Antibody Fv edits against a ParB/Sulfiredoxin domain-containing protein

The target was a bacterial ParB/Sulfiredoxin domain-containing protein: MDDVSDLRWEALDIVHRVQPAEGSWPEVLHDLHWNDGWRIEAIRNDILARGACTIPIRVTSTESGFRVVDGHRRVAAALSLLVDVPVEIVNGDEA

The starting Fv, numbered sequentially along each chain, was: VH: EVQLVESGAEVKKPGSSVKVSCKASGGTFNNYVFSWVRQAPGQGLEWMGGIIVLFDSTNYAQKFQGRVTITADRSTSTVYMELSGLRSEDTAVYYCARGGGISSPYDFTLWGRGTLVTVSS VL: QSVLTQPPSASGTPGQRVTISCSGSSSNIGADVAYWYQQLPGTAPKLLIYRNDKRASGVPDRFSGSKSGTSASLAISGLRSEDEADYYCATLDRRRGGFVFGGGTKLTVL

This is the structural model for those sequences.
């Protein structure tokens, strides 16, 4: 169910139900927190200051569900705050 | 009021192992990253590894991979570091340090006072 | 020795501005943020600067950090005798997959 104009998904649902671009969410989150943590922290601070995540992640349909094509850092930041993120469903595999 | 208290100084023989504890008091434990940093006498600082408690996720410096194990016990708010195959060059002060949060693993804003481990034959 | 090169010593007189350099590579400072730690004699280290140029809580504004290319710099303006300490730069090194400290700089206040 995707209403592209107002679509928002909980970060917790994303990591349980939507695939990352490559690998697994445990692998992605390990890498992001240990190796890219300052970018995650910057996004967390922006979310806290604005009261919401305002920049959508980009997601594509697959035969088995959905896959994040852009916005893994925003998913990680939103997950750490237990908030939702705006979602833009895109077609094609330009990655 | 938040403190990190390491276990006491130890004297060890070459080839043995040491396990140092670091108890965090006065604050939330689960939302932090804890690291171990050592300093040999007259030498610089050396990051050994750390643990993101919330995810039970460890990262070790390449130099110590295979010899160091870092664990956390949430029920006691204690982090442990075990170093095996001890050699004389492992003689150092071992510090535990707390990061700023799970996305700030290397912002060591809180440090223990350190514990001396001496390896002598 | 360390992948981050610092001068082993630096000195200045009270009121002077001193800088401490930290030279890295594209796999560390060039790709990631720099940190600075102060270690007063006989004490645990203390975070001064994180994410290149942000001061930790309680650090005076006479301490500043910067990054350019593969190098980082710590500047101390209005030097005071209590600034006499060892200073370490640090960063993530992607080739080694972990956090690394520079060799340290002993700052003497004359």
């Amino acid at each position: 169910m995707d209403d592209v104009s107002d679509l928002r998904w909980e970060a917790l649902d994303i990591v349980h139900r939507v695939q990352p671009a490559e690998g697994s969410w445990p692998e992605v989150l390990h890498d992001l927190h240990w190796n890219d943590g300052w970018r995650i922290e910057a996004i967390r601070n922006d979310i806290l200051a604005r009261g919401a995540c305002t920049i959508p992640i980009r997601v594509t349909s697959t035969e088995s569900g959905f896959r994040v094509v852009d916005g893994h850092r925003r998913v990680a930041a939103a997950l750490s705050l237990l908030v939702d993120v705006p979602v833009e469903i895109v077609n094609g595999d330009e990655a | 009021e938040v403190q990190l208290v390491e276990s006491g100084a130890e004297v060890k023989k070459p080839g043995s192992s040491v396990k140092v504890s670091c108890k965090a008091s006065g604050g939330t434990f689960n939302n932090y990253v804890f690291s171990w940093v050592r300093q040999a006498p007259g030498q610089g600082l050396e990051w050994m590894g750390g643990i993101i408690v919330l995810f039970d996720s460890t990262n070790y410096a390449q130099k110590f991979q295979g010899r160091v194990t870092i664990t956390a016990d949430r029920s006691t708010s204690t982090v442990y570091m075990e170093l095996s195959g001890l050699r004389s060059e492992d003689t150092a002060v071992y510090y535990c340090a707390r990061g700023g949060g799970i996305s700030s693993p290397y912002d060591f804003t809180l440090w223990g006072r350190g514990t001396l481990v001496t390896v002598s034959s | 020795q360390s992948v981050l090169t610092q001068p082993p010593s630096a000195s200045g007189t009270p009121g002077q501005r001193v800088t401490i350099s930290c030279s890295g590579s594209s796999s560390n400072i060039g790709a990631d943020v720099a940190y600075w730690y102060q270690q007063l004699p006989g004490t645990a280290p203390k975070l001064l600067i994180y994410r290149n140029d942000k001061r930790a809580s309680g650090v005076p504004d006479r301490f500043s950090g910067s990054k350019s290319g593969t190098s980082a710099s710590l500047a101390i303006s209005g030097l005071r005798s209590e600034d006499e300490a060892d200073y370490y730069c640090a960063t993530l090194d992607r080739r080694r997959g972990g956090f690394v400290f520079g060799g340290g700089t002993k700052l003497t206040v004359l």

All structures and binding effects described here were predicted by computation, and none was measured.

1. The first mutant changed heavy-chain Ile51 to Leu and light-chain Arg51 to Lys in the starting design, which served as the template. Ile51 only grazed target Trp34, whereas Arg51 lay against target Trp38 and Glu41. The mutant was predicted to bind more weakly and was set aside. It could not be placed reliably on the target. Lysine may have been a poor substitute for the flat guanidinium group beside Trp38, but the two edits could not be judged separately.

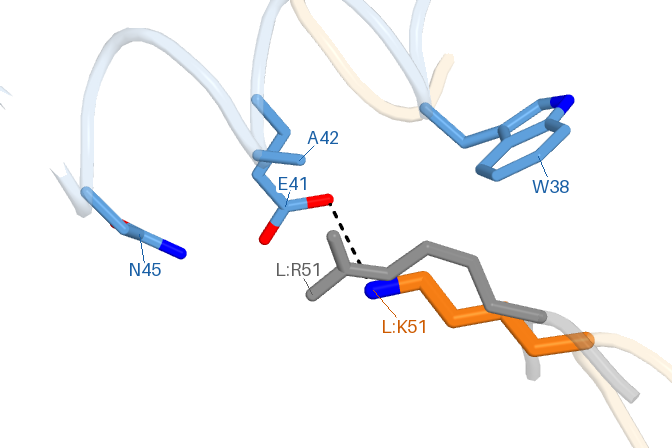
Light-chain Arg51 to Lys near target Trp38 and Glu41, with the old side chain gray, the new one orange and target residues blue. These views use one predicted model apiece and draw its polar contacts as dashes; a bond that most other predictions lack is treated as absent in the text.

2. Heavy-chain Phe55 to His was paired with heavy-chain Ile102 to Val. Both original residues rested on target His33, to which the Ile102 backbone also hydrogen-bonded. This pair came out far behind the template in the prediction. No dependable binding arrangement emerged, although reducing the nonpolar surface around His33 from two loops at once was a plausible cause.

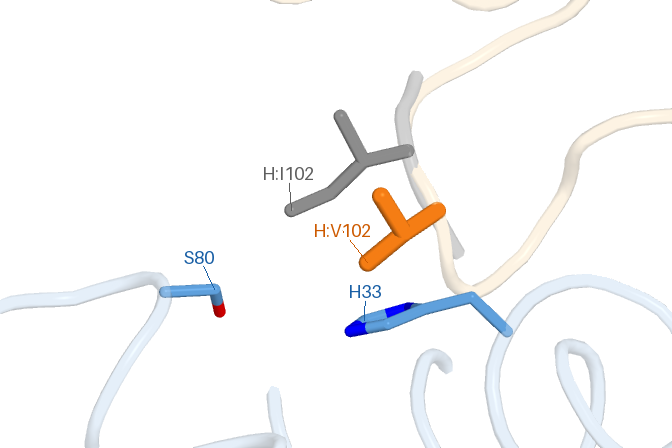
Heavy-chain Ile102 to Val near target His33 and Ser80, with the mutant laid onto the template's pose.

3. A single edit, light-chain Asp32 to Trp, replaced a CDR-L1 residue that brushed target Asn35 and Trp38. Predicted binding was far weaker, and the position of the Fv became uncertain. The slight contact of aspartate evidently did not imply spare room: the indole may have been too bulky, or a useful polar group may have been lost.

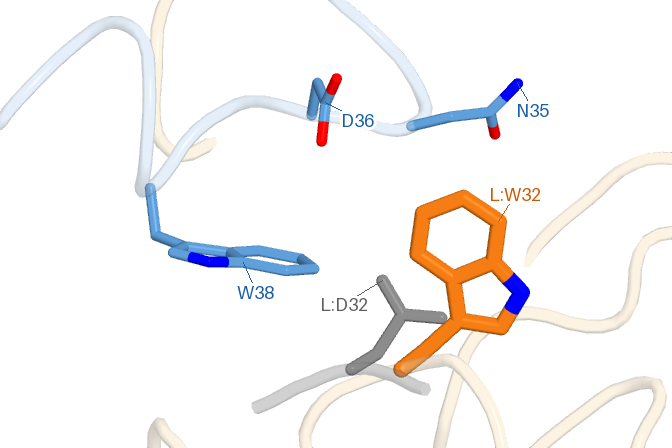
Light-chain Asp32 to Trp beside target Asn35, Asp36 and Trp38.

4. Light-chain Val33 to Pro was combined with light-chain Gly97 to Leu. Val33 leaned on target Trp38, while Gly97, in CDR-L3, had no consistent contact. The mutant was predicted to bind more tightly and became the template. Pro33 still met Trp38, and Leu97 had no steady partner in this model, so the contacts did not explain the gain. Either edit might have stiffened its loop, since proline restricts the backbone and replacing glycine removes flexibility.

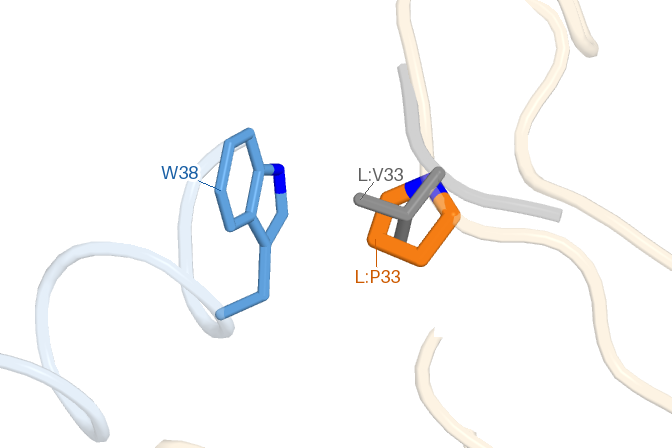
Light-chain Val33 to Pro next to target Trp38.

5. The next mutant carried heavy-chain Phe55 to Gly and light-chain Arg51 to Lys. In the template, Phe55 covered target His33, and Arg51 touched target Trp38 and Glu41 while hydrogen-bonding to the Trp38 backbone. The prediction put the mutant behind. The Fv sat differently, with the Gly55 backbone hydrogen-bonded to target Asn45 and Lys51 lacking any lasting contact. Loss of the aromatic ring, the guanidinium group or both probably undermined the earlier arrangement.

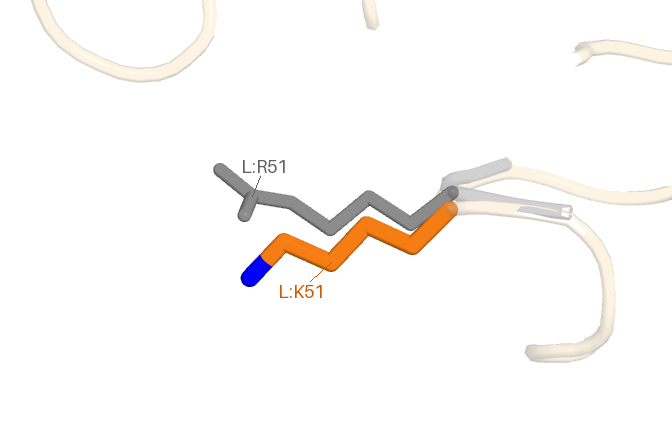
Light-chain Arg51 to Lys, with the template laid onto the new pose and no target residue close enough to be drawn.

6. Light-chain Pro33 to Arg altered only the residue whose ring lay against target Trp38. The result was predicted to bind far more weakly, and no well-defined complex was obtained. Because both valine and proline had fitted here, the site appeared to suit a compact nonpolar side chain better than a long, charged one.

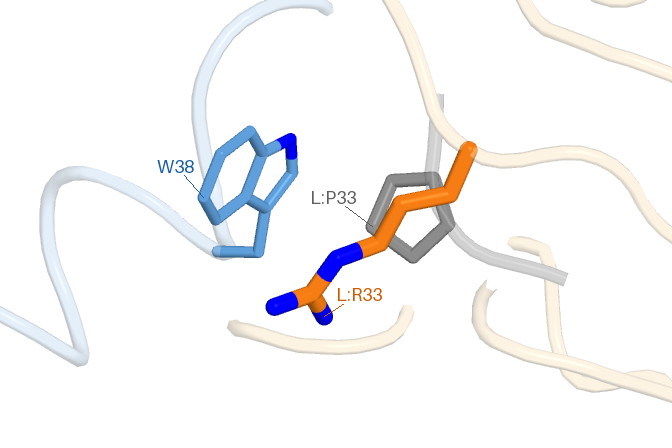
Light-chain Pro33 to Arg next to target Trp38.

7. In CDR-L3, light-chain Leu92 to His changed a side chain that pressed against target Asn35. This mutant came out ahead in the prediction and was carried forward. His92 preserved the packing and added a hydrogen bond to Asn35, while light-chain Asp32 gained one to target Trp38. The benefit probably arose because an imidazole can pair with the asparagine amide, which a leucine side chain can only cover.

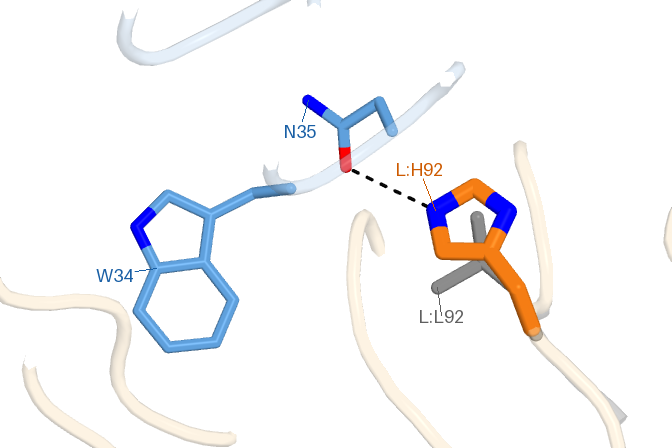
Light-chain Leu92 to His with target Trp34 and Asn35.

8. Two CDR-H2 edits, heavy-chain Phe55 to Val and Asn59 to Gly, were made together. Phe55 had contacted target Leu29 and His33, and Asn59 had flanked target Trp34. The mutant fell far behind in the prediction, with no trustworthy placement on the target. Both edits shortened side chains and presumably removed packing, though their separate costs were unknown.

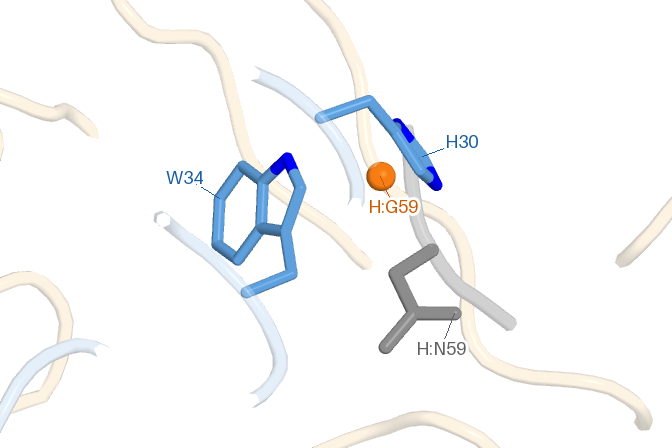
Heavy-chain Asn59 to Gly near target His30 and Trp34.

9. In CDR-H3, heavy-chain Ile102 to Pro accompanied heavy-chain Ser103 to Gly. Ile102 packed against target His33 and hydrogen-bonded to it through the backbone, and Ser103 bonded to the same histidine while touching target Ile40 and Glu41. Weaker binding was predicted, so the template was retained. Pro102 scarcely reached His33, and Gly103 only skimmed target Gly37, Trp38 and Glu41. The loop seemed to have lost its close fit against this helical surface.

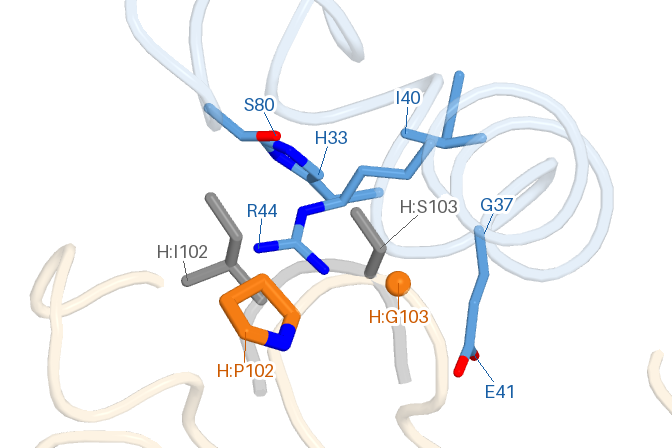
Heavy-chain Ile102 to Pro and Ser103 to Gly near target His33, Gly37, Ile40 and Glu41.

10. Heavy-chain Ser57 to Asp was introduced with heavy-chain Thr58 to Pro. Ser57 hydrogen-bonded to target His30 and Trp34, both of which Thr58 touched only lightly. Predicted to bind more tightly, this mutant became the template. Asp57 kept those bonds, packed against His30 and added a backbone hydrogen bond to Trp34, while Pro58 remained peripheral. Heavy-chain Asn59 also reached His30, although heavy-chain Ile102 and Ser103 lost their hydrogen bonds to target His33. A carboxylate suits the ring NH groups of histidine and tryptophan, but proline may also have helped by shaping the backbone.

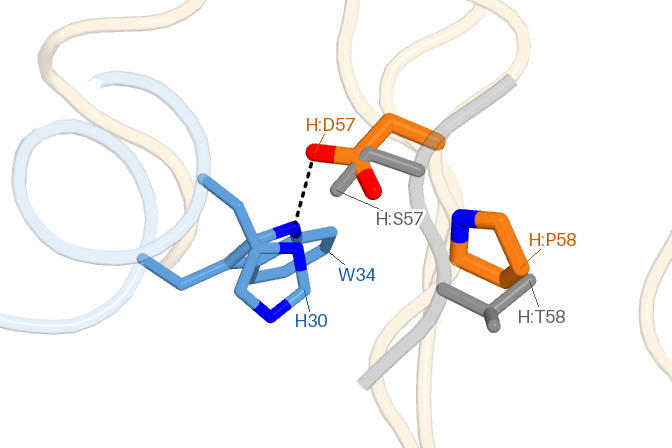
Heavy-chain Ser57 to Asp and Thr58 to Pro beside target His30 and Trp34.

11. This mutant combined heavy-chain Pro58 to His, Ile102 to Thr and Ser103 to Tyr with light-chain Arg94 to Gln. Pro58 grazed target His30 and Trp34, Ile102 met target His33, and Ser103 met target Ile40 and Glu41. Arg94 formed a salt bridge with target Asp36 but lay near the like charge of target Arg39. Predicted binding was essentially unchanged, and the edits were not kept. His58 and Thr102 made the same contacts as their predecessors. Tyr103 hydrogen-bonded to His33 and spread over target His33, Gly37, Ile40 and Arg44, and Gln94 bonded to the target Asn35 backbone. These gains may have been offset by loss of the salt bridge, the heavy-chain Asp57 backbone bond and the heavy-chain Asn59 contact with His30.

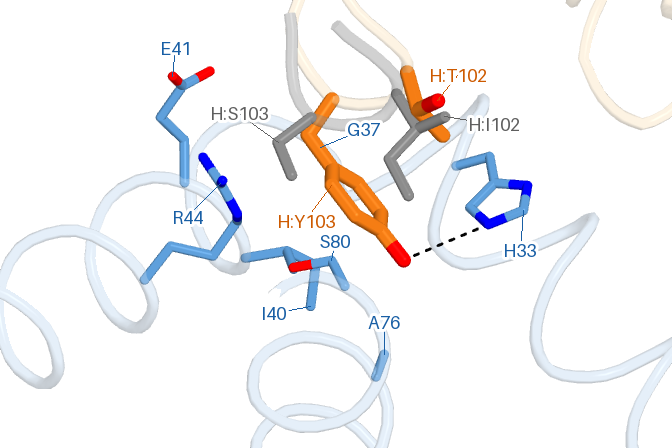
Heavy-chain Ile102 to Thr and Ser103 to Tyr near target His33, Gly37, Ile40 and Arg44.

12. Heavy-chain Pro58 to Leu was tested with heavy-chain Tyr106 to Leu. Pro58 sat at the margin of target His30 and Trp34, while Tyr106 lay against Trp34 and hydrogen-bonded to its backbone. The mutant was predicted to bind far more weakly. Leu58 stayed marginal, and Leu106 made no persistent contact. Also lost were the heavy-chain Asp57 backbone bond, heavy-chain Ile102 packing and the bond to target Trp38 from light-chain Asp32, which now approached the like charge of target Asp36. New contacts from heavy-chain Ser103 to target His33 and light-chain Phe99 to Trp34 did not compensate. Removal of the tyrosine was the likelier cause.

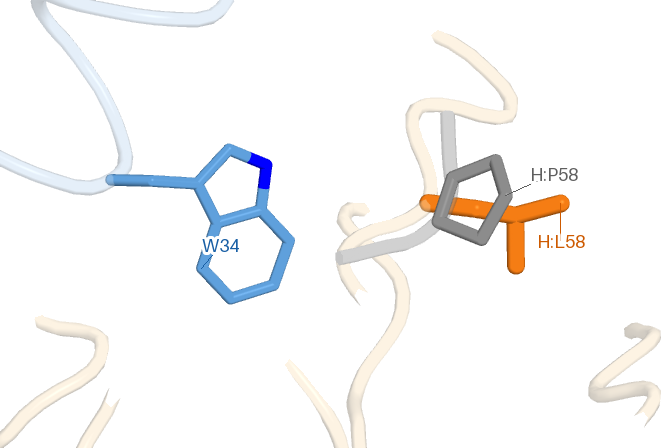
Heavy-chain Pro58 to Leu near target Trp34.

13. Heavy-chain Ile102 to Trp was joined by light-chain Lys54 to Glu. Ile102 rested on target His33, and Lys54 had no regular partner. The prediction placed the mutant about level with the template, which was retained. Trp102 spanned His33 and target Ser80, heavy-chain Ser103 gained a hydrogen bond to target Glu41, and Glu54 stayed out of steady contact. There appeared to be room for an indole, although the added contacts brought no evident advantage.

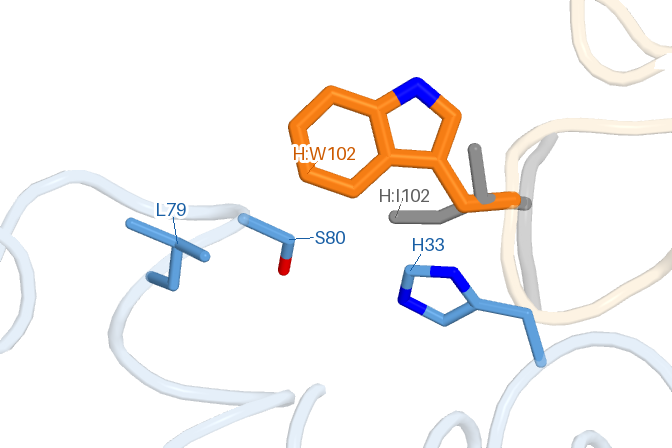
Heavy-chain Ile102 to Trp with target His33, Leu79 and Ser80.

14. Heavy-chain Ile52 to Val was combined with heavy-chain Tyr106 to Leu. Ile52 lay across target His33 and Trp34, and Tyr106 held Trp34 through packing and a hydrogen bond. This combination came out far behind in the prediction. Val52 reached only Trp34, and Leu106 again disengaged. Heavy-chain Ile102 left His33 for target Glu41 and Arg44, while heavy-chain Phe55 picked up target Leu79. Leucine, lacking both ring and hydroxyl, probably could not replace Tyr106, although this edit was never made alone.

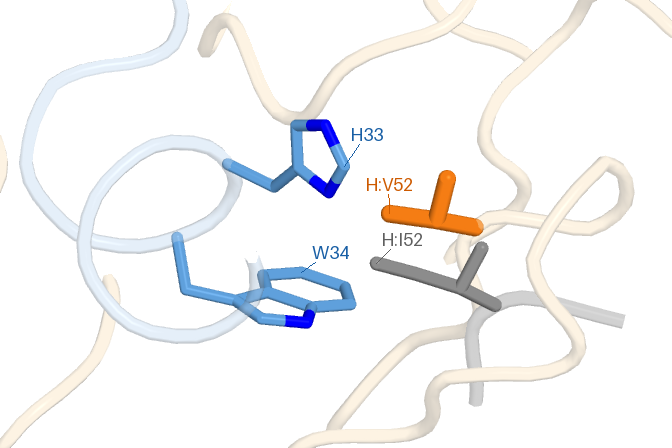
Heavy-chain Ile52 to Val beside target His33 and Trp34.

15. Heavy-chain Ile52 to Thr and Tyr106 to Arg changed the same residues, the first in contact with target His33 and both with target Trp34. Binding was predicted to be far weaker, and the modelled complex was too uncertain to assign contacts. A small polar residue and a flexible cation presumably failed to reproduce the largely nonpolar enclosure of Trp34.

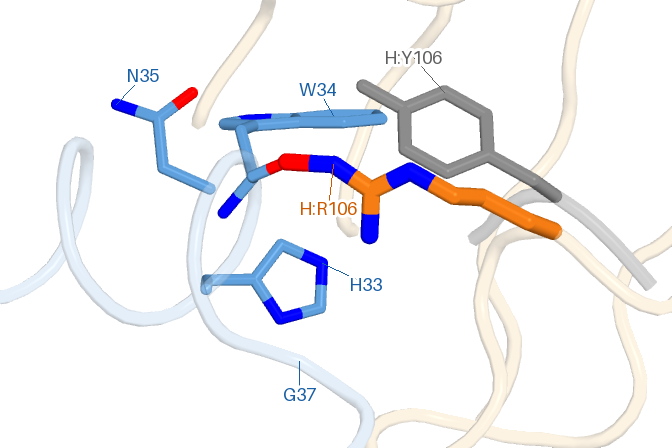
Heavy-chain Tyr106 to Arg near target His33, Trp34, Asn35 and Gly37.

16. Heavy-chain Leu54 to Ile, Ile102 to Trp and Ser104 to Ala were made with light-chain Lys54 to Glu. Ile102 contacted target His33, Ser104 just reached target Glu41, and neither residue 54 steadily engaged the target. The mutant came out ahead in the prediction and became the template. Trp102 covered target His33, Leu79 and Ser80, and Ala104 settled against Glu41. Heavy-chain Ser103 gained packing with target Gly37 and a hydrogen bond to Glu41, while both residues 54 remained unengaged. Since Trp102 with Glu54 had been neutral in mutant 13, the gain seemed to require Ala104, Ile54 or both, with the closer fit of alanine the more direct explanation.

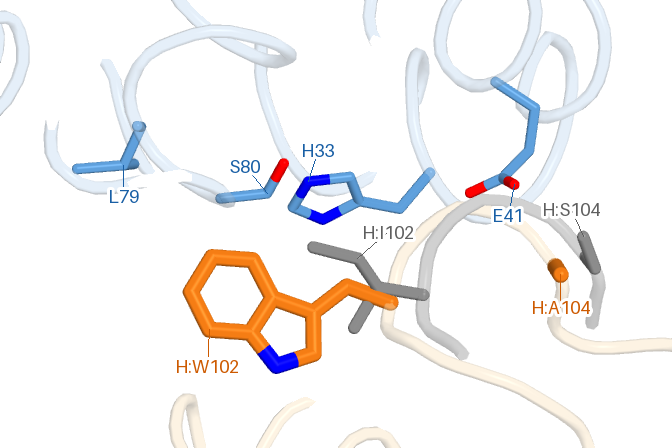
Heavy-chain Ile102 to Trp and Ser104 to Ala with target His33, Glu41, Leu79 and Ser80.

17. Heavy-chain Asp56 to Asn and light-chain Ala56 to Pro altered CDR-H2 and CDR-L2 residues without sustained target contacts. The prediction showed no appreciable change, and neither edit was adopted. The new residues were equally uninvolved, which probably explained the tolerance.

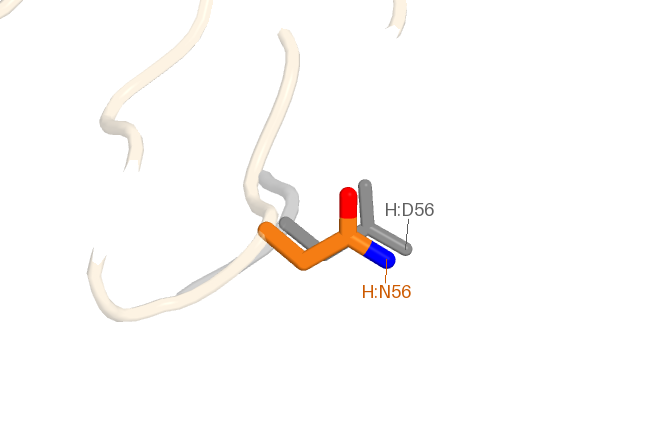
Heavy-chain Asp56 to Asn, with no target residue near enough to be drawn.

Mutant 16 was the best design overall, with a confidently modelled interface, and was predicted to bind far more tightly than the starting Fv. It had acquired heavy-chain Ile54, Asp57, Pro58, Trp102 and Ala104, and light-chain Pro33, Glu54, His92 and Leu97.

Its sequence was: VH: EVQLVESGAEVKKPGSSVKVSCKASGGTFNNYVFSWVRQAPGQGLEWMGGIIVIFDDPNYAQKFQGRVTITADRSTSTVYMELSGLRSEDTAVYYCARGGGWSAPYDFTLWGRGTLVTVSS VL: QSVLTQPPSASGTPGQRVTISCSGSSSNIGADPAYWYQQLPGTAPKLLIYRNDERASGVPDRFSGSKSGTSASLAISGLRSEDEADYYCATHDRRRLGFVFGGGTKLTVL

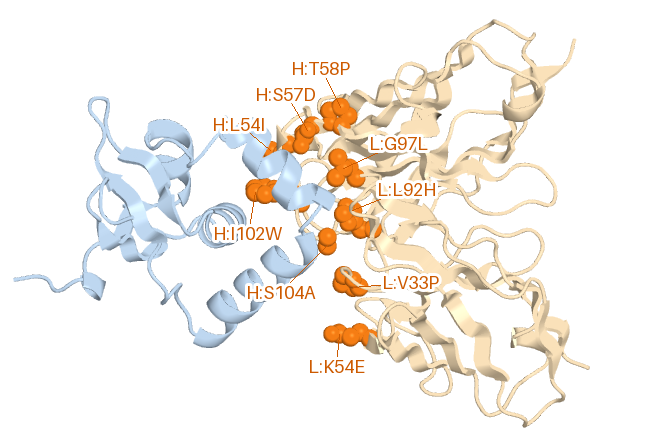
The final complex, with the target pale blue, the binder pale orange and side chains that differ from the start as orange spheres.

Taken together, the predictions favored a binder that enclosed target His33 and Trp34 with nonpolar and aromatic side chains. Heavy-chain Val33, Ile52, Pro105 and Tyr106 surrounded Trp34, while Ile52, Phe55 and Trp102 of the same chain covered His33. They also favored a hydrogen-bond acceptor at heavy-chain position 57, beside Asn59, facing target His30 and Trp34, and close packing by heavy-chain Ser103 and Ala104 against target Glu41. In the light chain, Asp32 and a compact Pro33 suited target Trp38, and a hydrogen-bonding His92 suited target Asn35, which Leu97 also touched in the final model. Light-chain Arg94 paired with target Asp36 but appeared replaceable.

The predictions disfavored tryptophan at light-chain position 32 and arginine at light-chain position 33, each tested alone, as well as proline with glycine at heavy-chain positions 102 and 103. Every mutant that replaced heavy-chain Ile52, Phe55 or Tyr106, or light-chain Arg51, also fell behind, although always in the company of another edit. Additional contacts did not guarantee tighter predicted binding, and the favored designs refined the surrounding fit while leaving the packing around target His33 and Trp34 intact.